# Substitutions in an antibody against a mycobacterial UbiC transcription regulator-associated domain

The target is the UbiC transcription regulator-associated domain-containing protein from Mycobacterium sp. ACS1612.

Target sequence: MRGGEVRRDTLVVPSGLHPDEVLALAERRAQSQVASDEVVSFVYLHGSRPADSVGAERIWRFSYRVTPRDDT

Starting Fv, heavy (HC) and light (LC) chains, each numbered sequentially: VH: QVQLQESGPGLVKPSETLSLTCTVSGGSISDNQWSWIRQPPGKGLEWIGYIDYEGITIYNPSLRSRVTISVDTSKNQFSLKLSSVTAADTAVYYCARATLIKKTLTMLIHIWGQGTMVTVSS VL: DIQMTQSPSSLSASVGDRVTITCQASQDISGIINWYQQKPGKAPKLLIYDAKNLETGVPSRFSGSGSGTDFTFTISSLQPEDIATYYCQQARSQRSTFGLGTKVDIK

Modelled complex:
Amino acid sequence: MRGGEVRRDTLVVPSGLHPDEVLALAERRAQSQVASDEVVSFVYLHGSRPADSVGAERIWRFSYRVTPRDDT
Amino acid sequence: QVQLQESGPGLVKPSETLSLTCTVSGGSISDNQWSWIRQPPGKGLEWIGYIDYEGITIYNPSLRSRVTISVDTSKNQFSLKLSSVTAADTAVYYCARATLIKKTLTMLIHIWGQGTMVTVSS
Amino acid sequence: DIQMTQSPSSLSASVGDRVTITCQASQDISGIINWYQQKPGKAPKLLIYDAKNLETGVPSRFSGSGSGTDFTFTISSLQPEDIATYYCQQARSQRSTFGLGTKVDIK
């Protein structure tokens, strides 16, 4: 896929985090998934659900855009 | 066609809470996201935050401790509350609809309300 | 925080002139820059998104280009109805920031 590829992933985090905190974690996870010549841009949170019946953790769905690193 | 209209008091005293409502017509508020943006007189635009159809809120970090954005689906409205206001919060406040183009993951602010001036003065 | 340095702050040109406005980002924004037009007393209107894509219904005299940190907005032939203030916006993150604007006027 050419630059501007959209990818999706999930993140399991403690319940009670603010969406801003979840967004920051999602950005870090997305950055860990890309090649050294790629840049993560624009990360979007879709929603969450309990990870299990206990509800101590939540599974968040998110999407992110990947573009080639622009050196010039 | 989707239209947005801001409403609320035009004058707010320092230390009080600024409260605005945006009424959505010609479309459902169960759509993408709903944003607040402000513009101090003679200055540029400042994004405040948004709320999406699932109730997820993302706020400008510089305002986060004072901002609440909420939705009332039964009235097809969303609202802004900004607490502990000062003269620096004097601005035209716009509500807006952001559309997410899923294929490219592009967020575009196409539809804006007409704006409402809020003055913070003692 | 990504700062957007927009220039010039104002300009005057004649009908038919080519007008160029620039924005420089404090860091690479991956081409995720939008351009808005705001006429006096009105809300901003999106013209160009992701550096060079025209929004639906926007006249072709408006265009955008650039990459990395340096971006350009061009009106190929200025019309009387283009009197407005123009803003760039980086949208690389959801915590986007705007330039301070460029006021465009007719000589």
């Amino acid at each position: 896929m050419r630059g501007g590829e959209v990818r999706r992933d999930t993140l399991v985090v403690p319940s009670g985090l603010h969406p801003d905190e979840v967004l920051a974690l999602a950005e870090r996870r997305a950055q860990s998934q890309v090649a050294s010549d790629e840049v993560v841009s624009f990360v979007y949170l879709h929603g969450s659900r309990p990870a299990d019946s206990v509800g101590a953790e939540r599974i968040w769905r998110f999407s992110y855009r990947v573009t080639p690193r622009d050196d010039t | 066609q989707v239209q947005l209209q801001e409403s609320g008091p035009g004058l707010v005293k320092p230390s009080e809470t600024l409260s605005l409502t945006c009424t959505v017509s010609g479309g459902s508020i169960s759509d993408n996201q709903w944003s607040w943006i402000r513009q101090p007189p003679g200055k540029g635009l400042e994004w405040i935050g948004y709320i999406d159809y699932e109730g997820i809120t993302i706020y400008n970090p510089s305002l986060r401790s004072r901002v609440t954005i909420s939705v009332d689906t039964s009235k097809n409205q969303f609202s802004l509350k900004l607490s502990s206001v000062t003269a620096a919060d004097t601005a035209v406040y716009y509500c807006a609809r952001a559309t997410l183009i899923k294929k490219t993951l592009t967020m575009l602010i196409h539809i804006w309300g007409q704006g409402t001036m809020v003055t913070v003065s003692s | 925080d990504i700062q957007m340095t927009q220039s010039p702050s104002s300009l005057s040109a004649s009908v038919g002139d080519r007008v160029t406005i620039t924005c420089q980002a404090s860091q690479d924004i991956s081409g995720i820059i939008n351009w808005y037009q705001q006429k006096p007393g009105k809300a901003p209107k999106l013209l160009i998104y992701d550096a060079k894509n025209l929004e639906t219904g926007v006249p072709s005299r408006f265009s955008g280009s650039g990459s990395g940190t340096d971006f350009t907005f061009t009106i190929s032939s200025l019309q009387p109805e283009d009197i407005a203030t123009y803003y760039c916006q980086q949208a690389r993150s959801q915590r986007s920031t705007f330039g301070l604007g460029t006021k465009v006027d007719i000589k």

Every structure and binding outcome here is a computed prediction, with nothing measured.

## Step 1: HC L105→S

Bottom line on HC L105→S: much poorer predicted binding. This CDR-H3 leucine nestles against target V6, F42, S63, Y64 and R65, while the serine variant has no reliable pose. Serine is probably too short to fill that space, so the starting design remains the current lead.

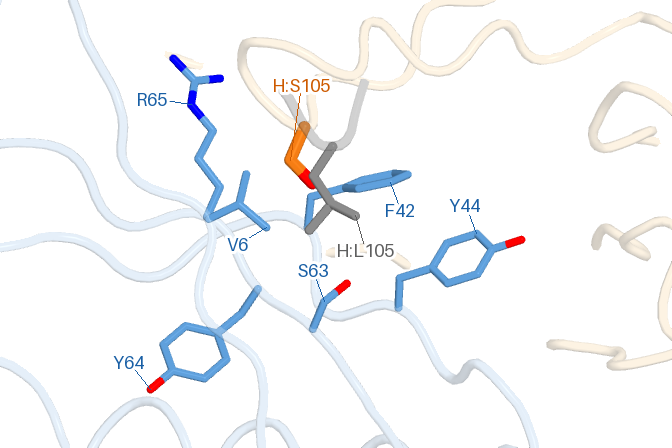
HC L105→S beside target V6, F42 and R65, with the old side chain gray, the new one orange and target residues blue. Here and below, any dashes link polar atoms that lie close in one sampled model; the discussion ignores those that don't recur across predictions.

## Step 2: HC T57→Y and T104→W

If I had to sum up the prediction for this pair, it'd be much worse. HC T57 in CDR-H2 only grazes target P19 and D20, and HC T104 in CDR-H3 hydrogen-bonds through its backbone to target R65. The variant cannot be placed with confidence. Either large ring might crowd the interface, and neither is kept.

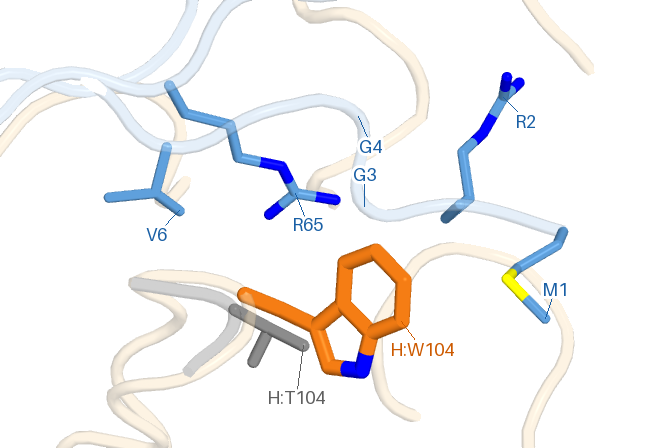
HC T104→W near target R2, V6 and R65.

## Step 3: HC T57→I and I58→N

As far as predicted binding goes, this CDR-H2 pair is detrimental. HC I58 rests on target P19 and L23, a greasy patch that polar asparagine would plausibly cover less well. With the new pose uncertain and HC T57 also changed, that is only a guess. Both are dropped.

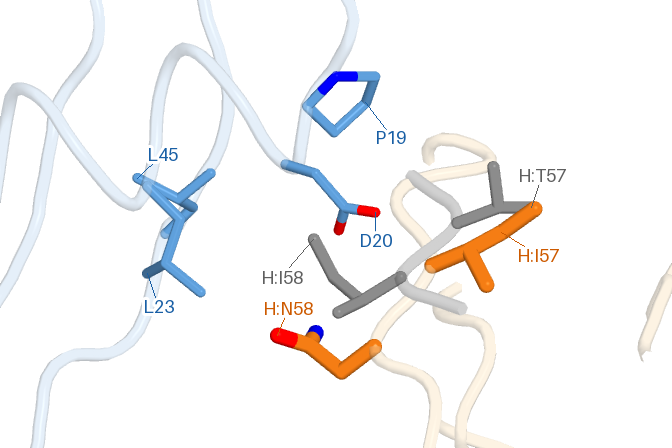
HC I58→N and T57→I with target P19, D20, L23 and L45.

## Step 4: HC T106→Y

The HC T106→Y variant is predicted to bind the target worse. The CDR-H3 threonine hydrogen-bonds to target R65, and with tyrosine no dependable pose emerges. I suspect the ring is too bulky here. Threonine stays.

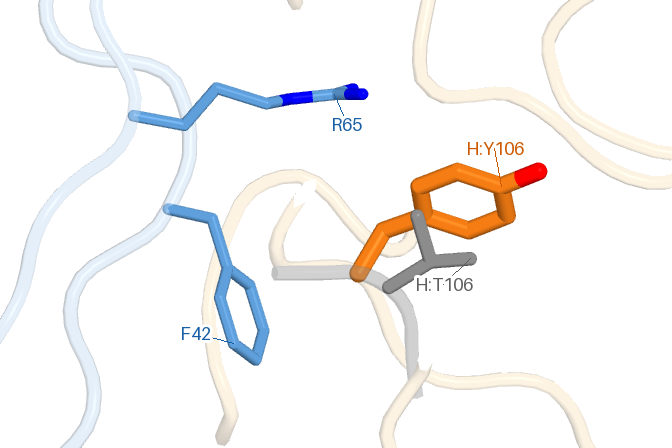
HC T106→Y with target F42 and R65.

## Step 5: HC I56→S and L105→T

Bottom line on these two: much poorer modelled binding. HC I56 in CDR-H2 leans on target P19 and W60, so two packing side chains shrink at once, and the resulting pose is unreliable. A short residue at HC 105 could be enough to explain it, as in step 1. Both are discarded.

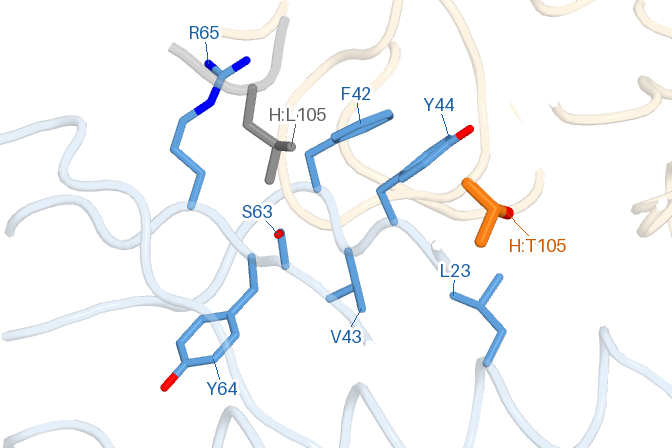
HC L105→T near target F42, S63 and R65, with the variant overlaid on the earlier design's pose.

## Step 6: HC Q33→D

My summary of the prediction for HC Q33→D would be much better. The CDR-H1 glutamine hardly reaches target Y44, whereas aspartate hydrogen-bonds to it, a natural pairing of carboxylate and tyrosine hydroxyl. HC Y50 also gains a hydrogen bond to that tyrosine. A few packing contacts come and go elsewhere, but anchoring target Y44 is the likeliest source of the gain. This becomes the current lead.

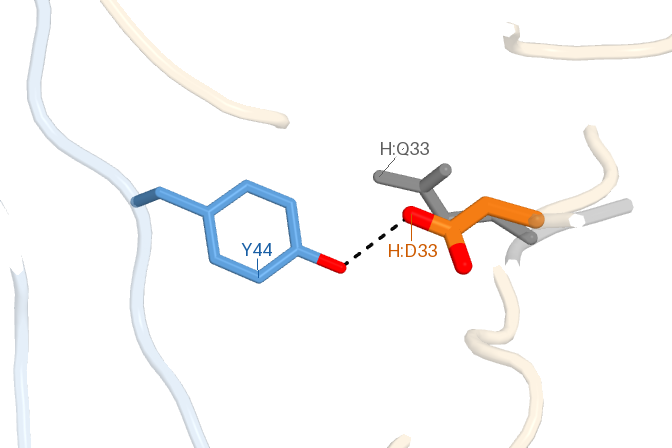
HC Q33→D with target Y44.

## Step 7: HC K102→E and LC S93→N

For predicted binding, this pair is strongly detrimental. HC 102 in CDR-H3 just brushes target V6 with either charge. LC S93 in CDR-L3 touches target L23 and V43 and hydrogen-bonds to target E27, while asparagine holds no stable contact. That loss may matter, though the charge reversal could too. Neither carries forward.

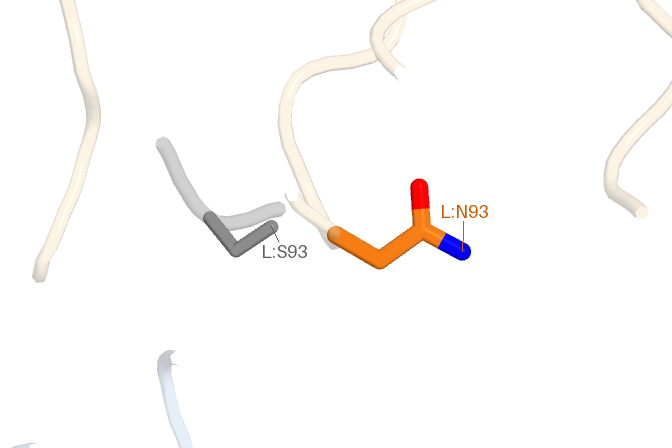
LC S93→N, with the old binder overlaid on the new pose and no target residue close enough to draw.

## Step 8: HC D52→N and I58→F

This CDR-H2 variant is expected to bind the target better. HC D52 only skims target Y44, but asparagine hydrogen-bonds to the backbone of target L45 and H46; its amide can donate hydrogen bonds, which a carboxylate cannot. Phenylalanine at HC 58 extends the packing from target D20 and L23 to P19 and L45 as well.

HC Y53 also engages target Y44 and H46, and LC R92 gains a salt bridge to target E27 as LC S93 loses its bond there. I can't divide the credit, and both substitutions join the current lead.

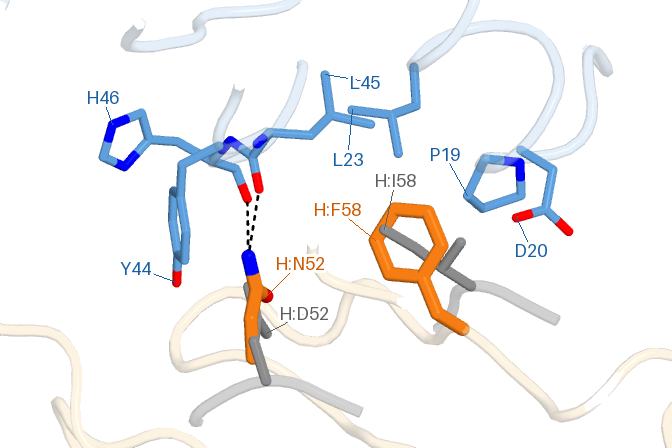
HC I58→F and D52→N with target P19, L23, L45 and H46.

## Step 9: LC A91→F

Bottom line on LC A91→F: predicted binding essentially unaffected. Either side chain at this CDR-L3 position makes only glancing contact with target F42. LC S93 gains contacts while HC Y50 loses its bond to target Y44 and LC R95 its salt bridge to target D20, so the shifts may cancel. Alanine stays.

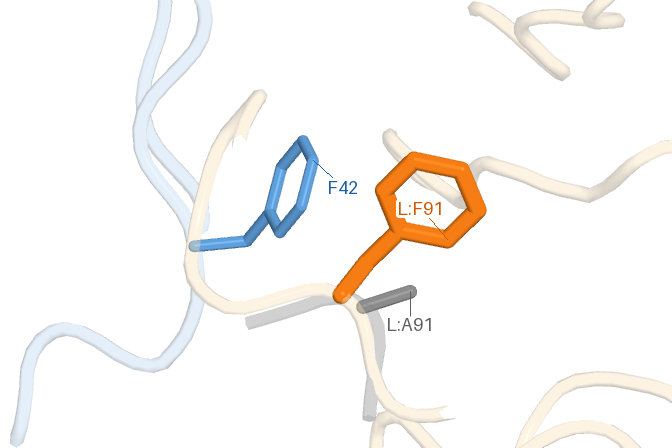
LC A91→F with target F42.

## Step 10: HC D33→W and E54→N

If I had to sum up the modelled result, it'd be far worse. HC D33 hydrogen-bonds to target Y44, and HC E54 in CDR-H2 lies against target H46 and G47 while salt-bridging target R61. No trustworthy pose remains. Losing either carboxylate could be responsible, as could tryptophan's bulk, and both acids are retained.

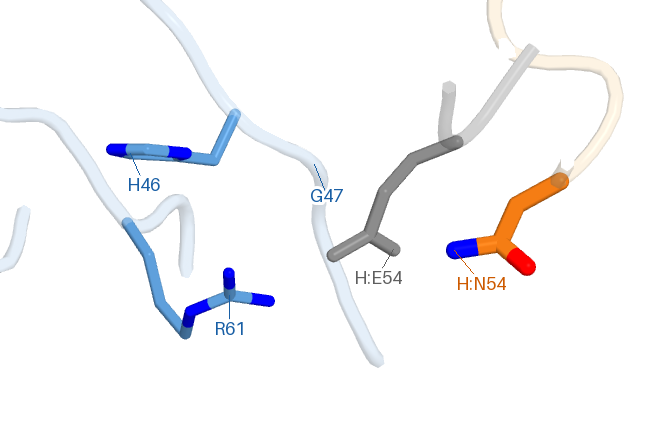
HC E54→N near target H46, G47 and R61, with the variant overlaid on the earlier design's pose.

## Step 11: HC M107→R

As far as binding goes, HC M107→R is predicted to be detrimental. Both side chains at this CDR-H3 position pack against target F42. Despite some gains elsewhere, HC Y50 loses its bond to target Y44 and LC Q94 its packing on target L45. A charge in this aromatic neighbourhood may unsettle nearby residues, so methionine stays.

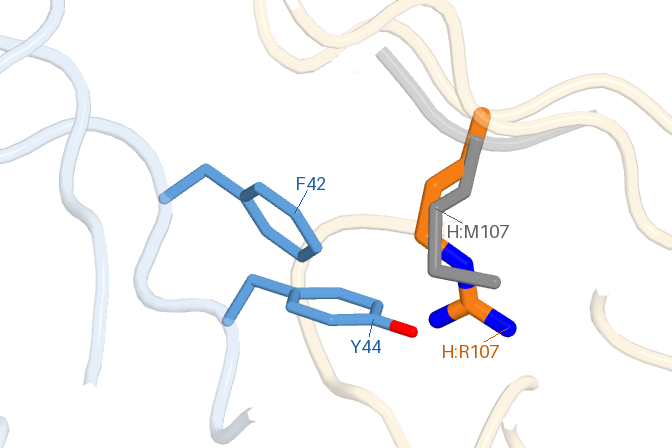
HC M107→R with target F42 and Y44.

## Step 12: HC H110→D and LC I32→V

This variant is predicted to bind about as well. HC 110 in CDR-H3 has no lasting target contact either way, and valine at LC 32 in CDR-L1 rests on target S41 just as isoleucine does. The missing methyl apparently matters little. The current lead is unchanged.

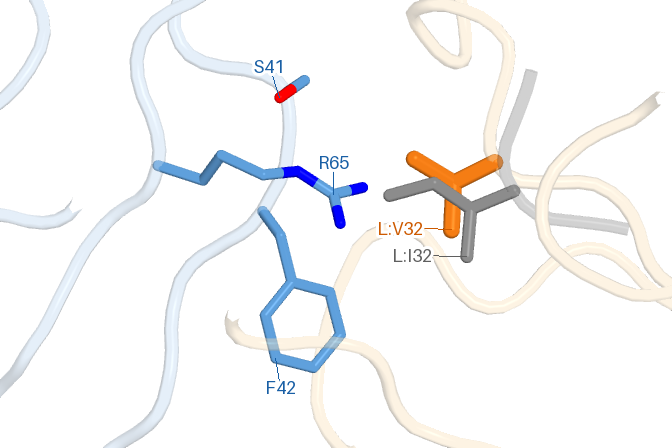
LC I32→V with target S41, F42 and R65.

## Step 13: HC L105→Q

Bottom line on HC L105→Q: no real change in computed binding. Glutamine keeps leucine's packing on target V6, F42, S63, Y64 and R65. It adds hydrogen bonds to the target's S63 side chain and F42 and S63 backbone, plus one from its own backbone to R65.

Those bonds may just repay the cost of burying an amide. Compared with serine and threonine, tried on the starting design, this suggests reach matters more than greasiness. Leucine stays.

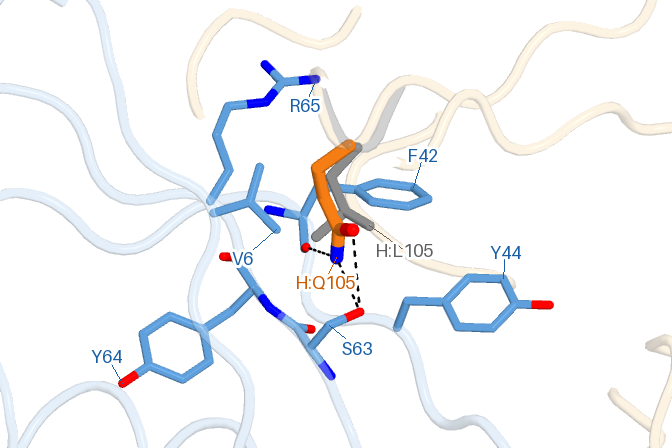
HC L105→Q among target V6, F42, S63, Y64 and R65.

## Step 14: HC Y53→F and K102→F

In a word, the prediction for this pair is neutral. Without its hydroxyl, HC 53 loses the hydrogen bond to target H46 and only grazes target Y44. Meanwhile HC F102 finds packing on target R8, and LC S67 on target T72. Either these changes offset each other or none matters much. The pair is not kept.

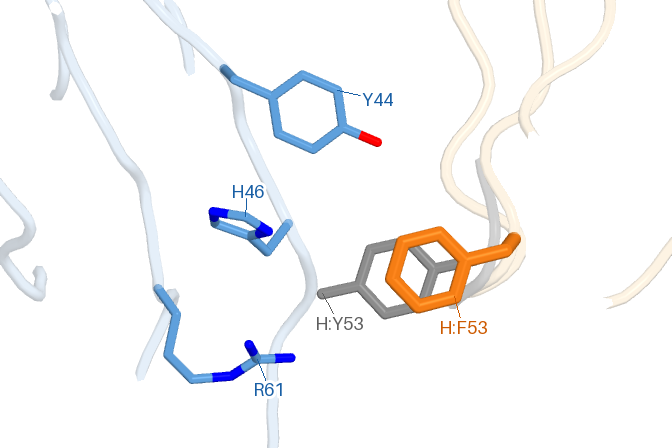
HC Y53→F with target Y44, H46 and R61.

## Step 15: HC N52→E and LC Q94→S

On predicted binding, these substitutions are very detrimental. Glutamate at HC 52 trades the hydrogen bonds to the target's L45 and H46 backbone for packing on Y44. LC Q94 in CDR-L3 lies on target Y44 and L45 and bonds to the L45 backbone, while serine bonds to target D20 instead.

HC Y50 and Y53 also lose contacts with target Y44. Both amides grip the same strand, and releasing it from two sides probably explains the drop. Both are retained.

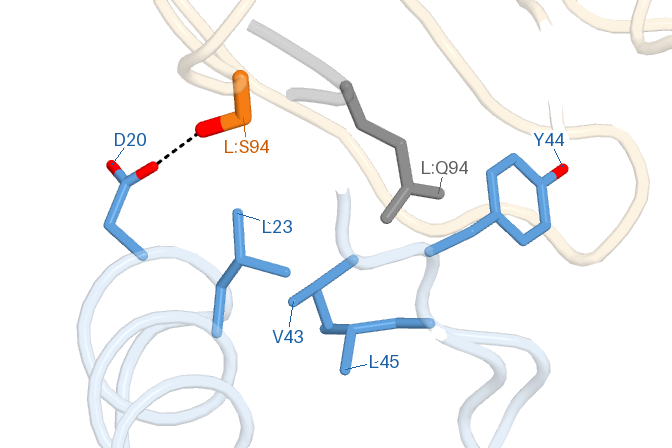
LC Q94→S with target D20, Y44 and L45.

## Step 16: HC T106→V and LC I32→N

This variant is modelled to bind the target better. By now HC T106 only brushes target R65, and the similarly sized valine does the same. Asparagine at LC 32 replaces simple packing on target S41 with hydrogen bonds to its backbone and to target R2.

Target R2 also gains a hydrogen bond from LC S30 and a salt bridge from LC D50. That polar network is the more plausible cause, though neither substitution is tested alone. Both enter the current lead.

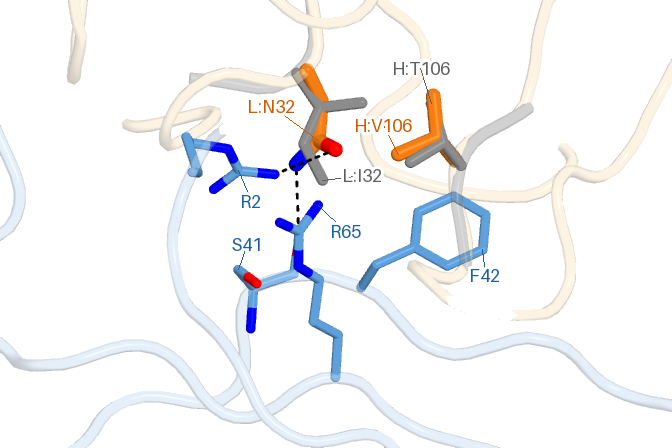
LC I32→N and HC T106→V with target R2, S41, F42 and R65.

## Step 17: HC L100→V and LC S30→N

Bottom line on this pair: predicted binding about the same. Valine at HC 100 in CDR-H3 still packs against target Y44. Asparagine at LC 30 in CDR-L1 keeps serine's contact with target S41 but drops its hydrogen bond to target R2, which seems dispensable. Neither is adopted.

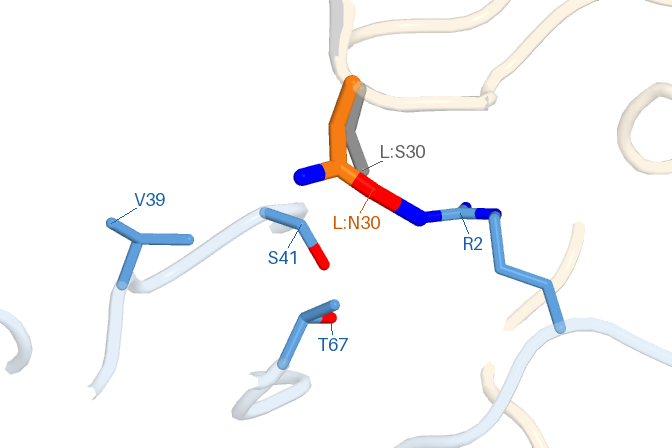
LC S30→N with target R2, V39, S41 and T67.

## Step 18: HC E54→L and F58→L

If I had to sum up this prediction in a word, it'd be worse. Leucine at HC 54 still touches target H46 but loses G47 and the salt bridge to R61. At HC 58, leucine covers target P19 and D20 but misses L23, which phenylalanine reaches. Either loss could account for the result, and the current lead stands.

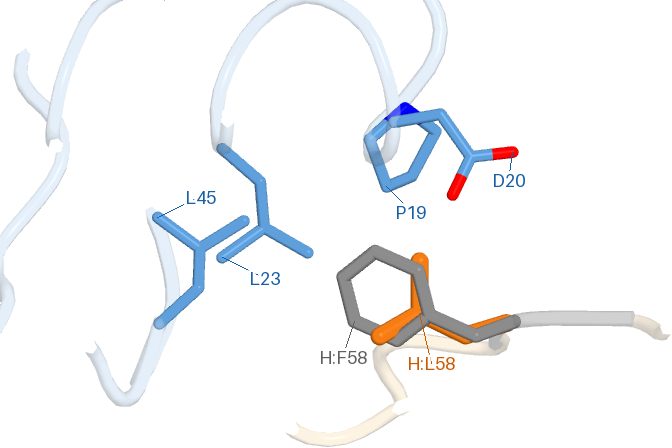
HC F58→L with target P19, D20, L23 and L45.

## What this target wants from a binder

The best design is the step 16 variant, carrying HC Q33→D, D52→N, I58→F and T106→V with LC I32→N. Its modelled interface is confident, and it is predicted to bind far better than the start.

Final sequence: VH: QVQLQESGPGLVKPSETLSLTCTVSGGSISDNDWSWIRQPPGKGLEWIGYINYEGITFYNPSLRSRVTISVDTSKNQFSLKLSSVTAADTAVYYCARATLIKKTLVMLIHIWGQGTMVTVSS VL: DIQMTQSPSSLSASVGDRVTITCQASQDISGNINWYQQKPGKAPKLLIYDAKNLETGVPSRFSGSGSGTDFTFTISSLQPEDIATYYCQQARSQRSTFGLGTKVDIK

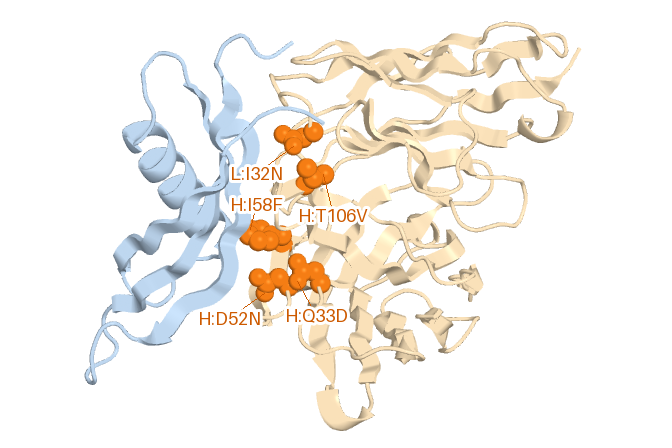
The final complex, with the target pale blue, the binder pale orange and side chains that differ from the start as orange spheres.

The predictions favor hydrogen-bond partners along the target's Y44–H46 strand. HC D33 is the only gain isolated by a single substitution, and it shares target Y44 with HC Y50. Amides at HC 52 and LC 94 suit the neighbouring target backbone.

For packing, they favor a side chain with the reach of leucine or glutamine at HC 105, methionine over arginine at HC 107, and probably phenylalanine at HC 58 over target P19 and L23. Around those patches, the favored design pairs HC E54 with target R61, LC N32 and D50 with target R2, and binder arginines with target D20 and E27.

The predictions argue against short side chains at HC 105 and a bulky ring at HC 106. Less certainly, since these changes come in pairs, they disfavor an acid at HC 52 and removing the acids at HC 33 and 54.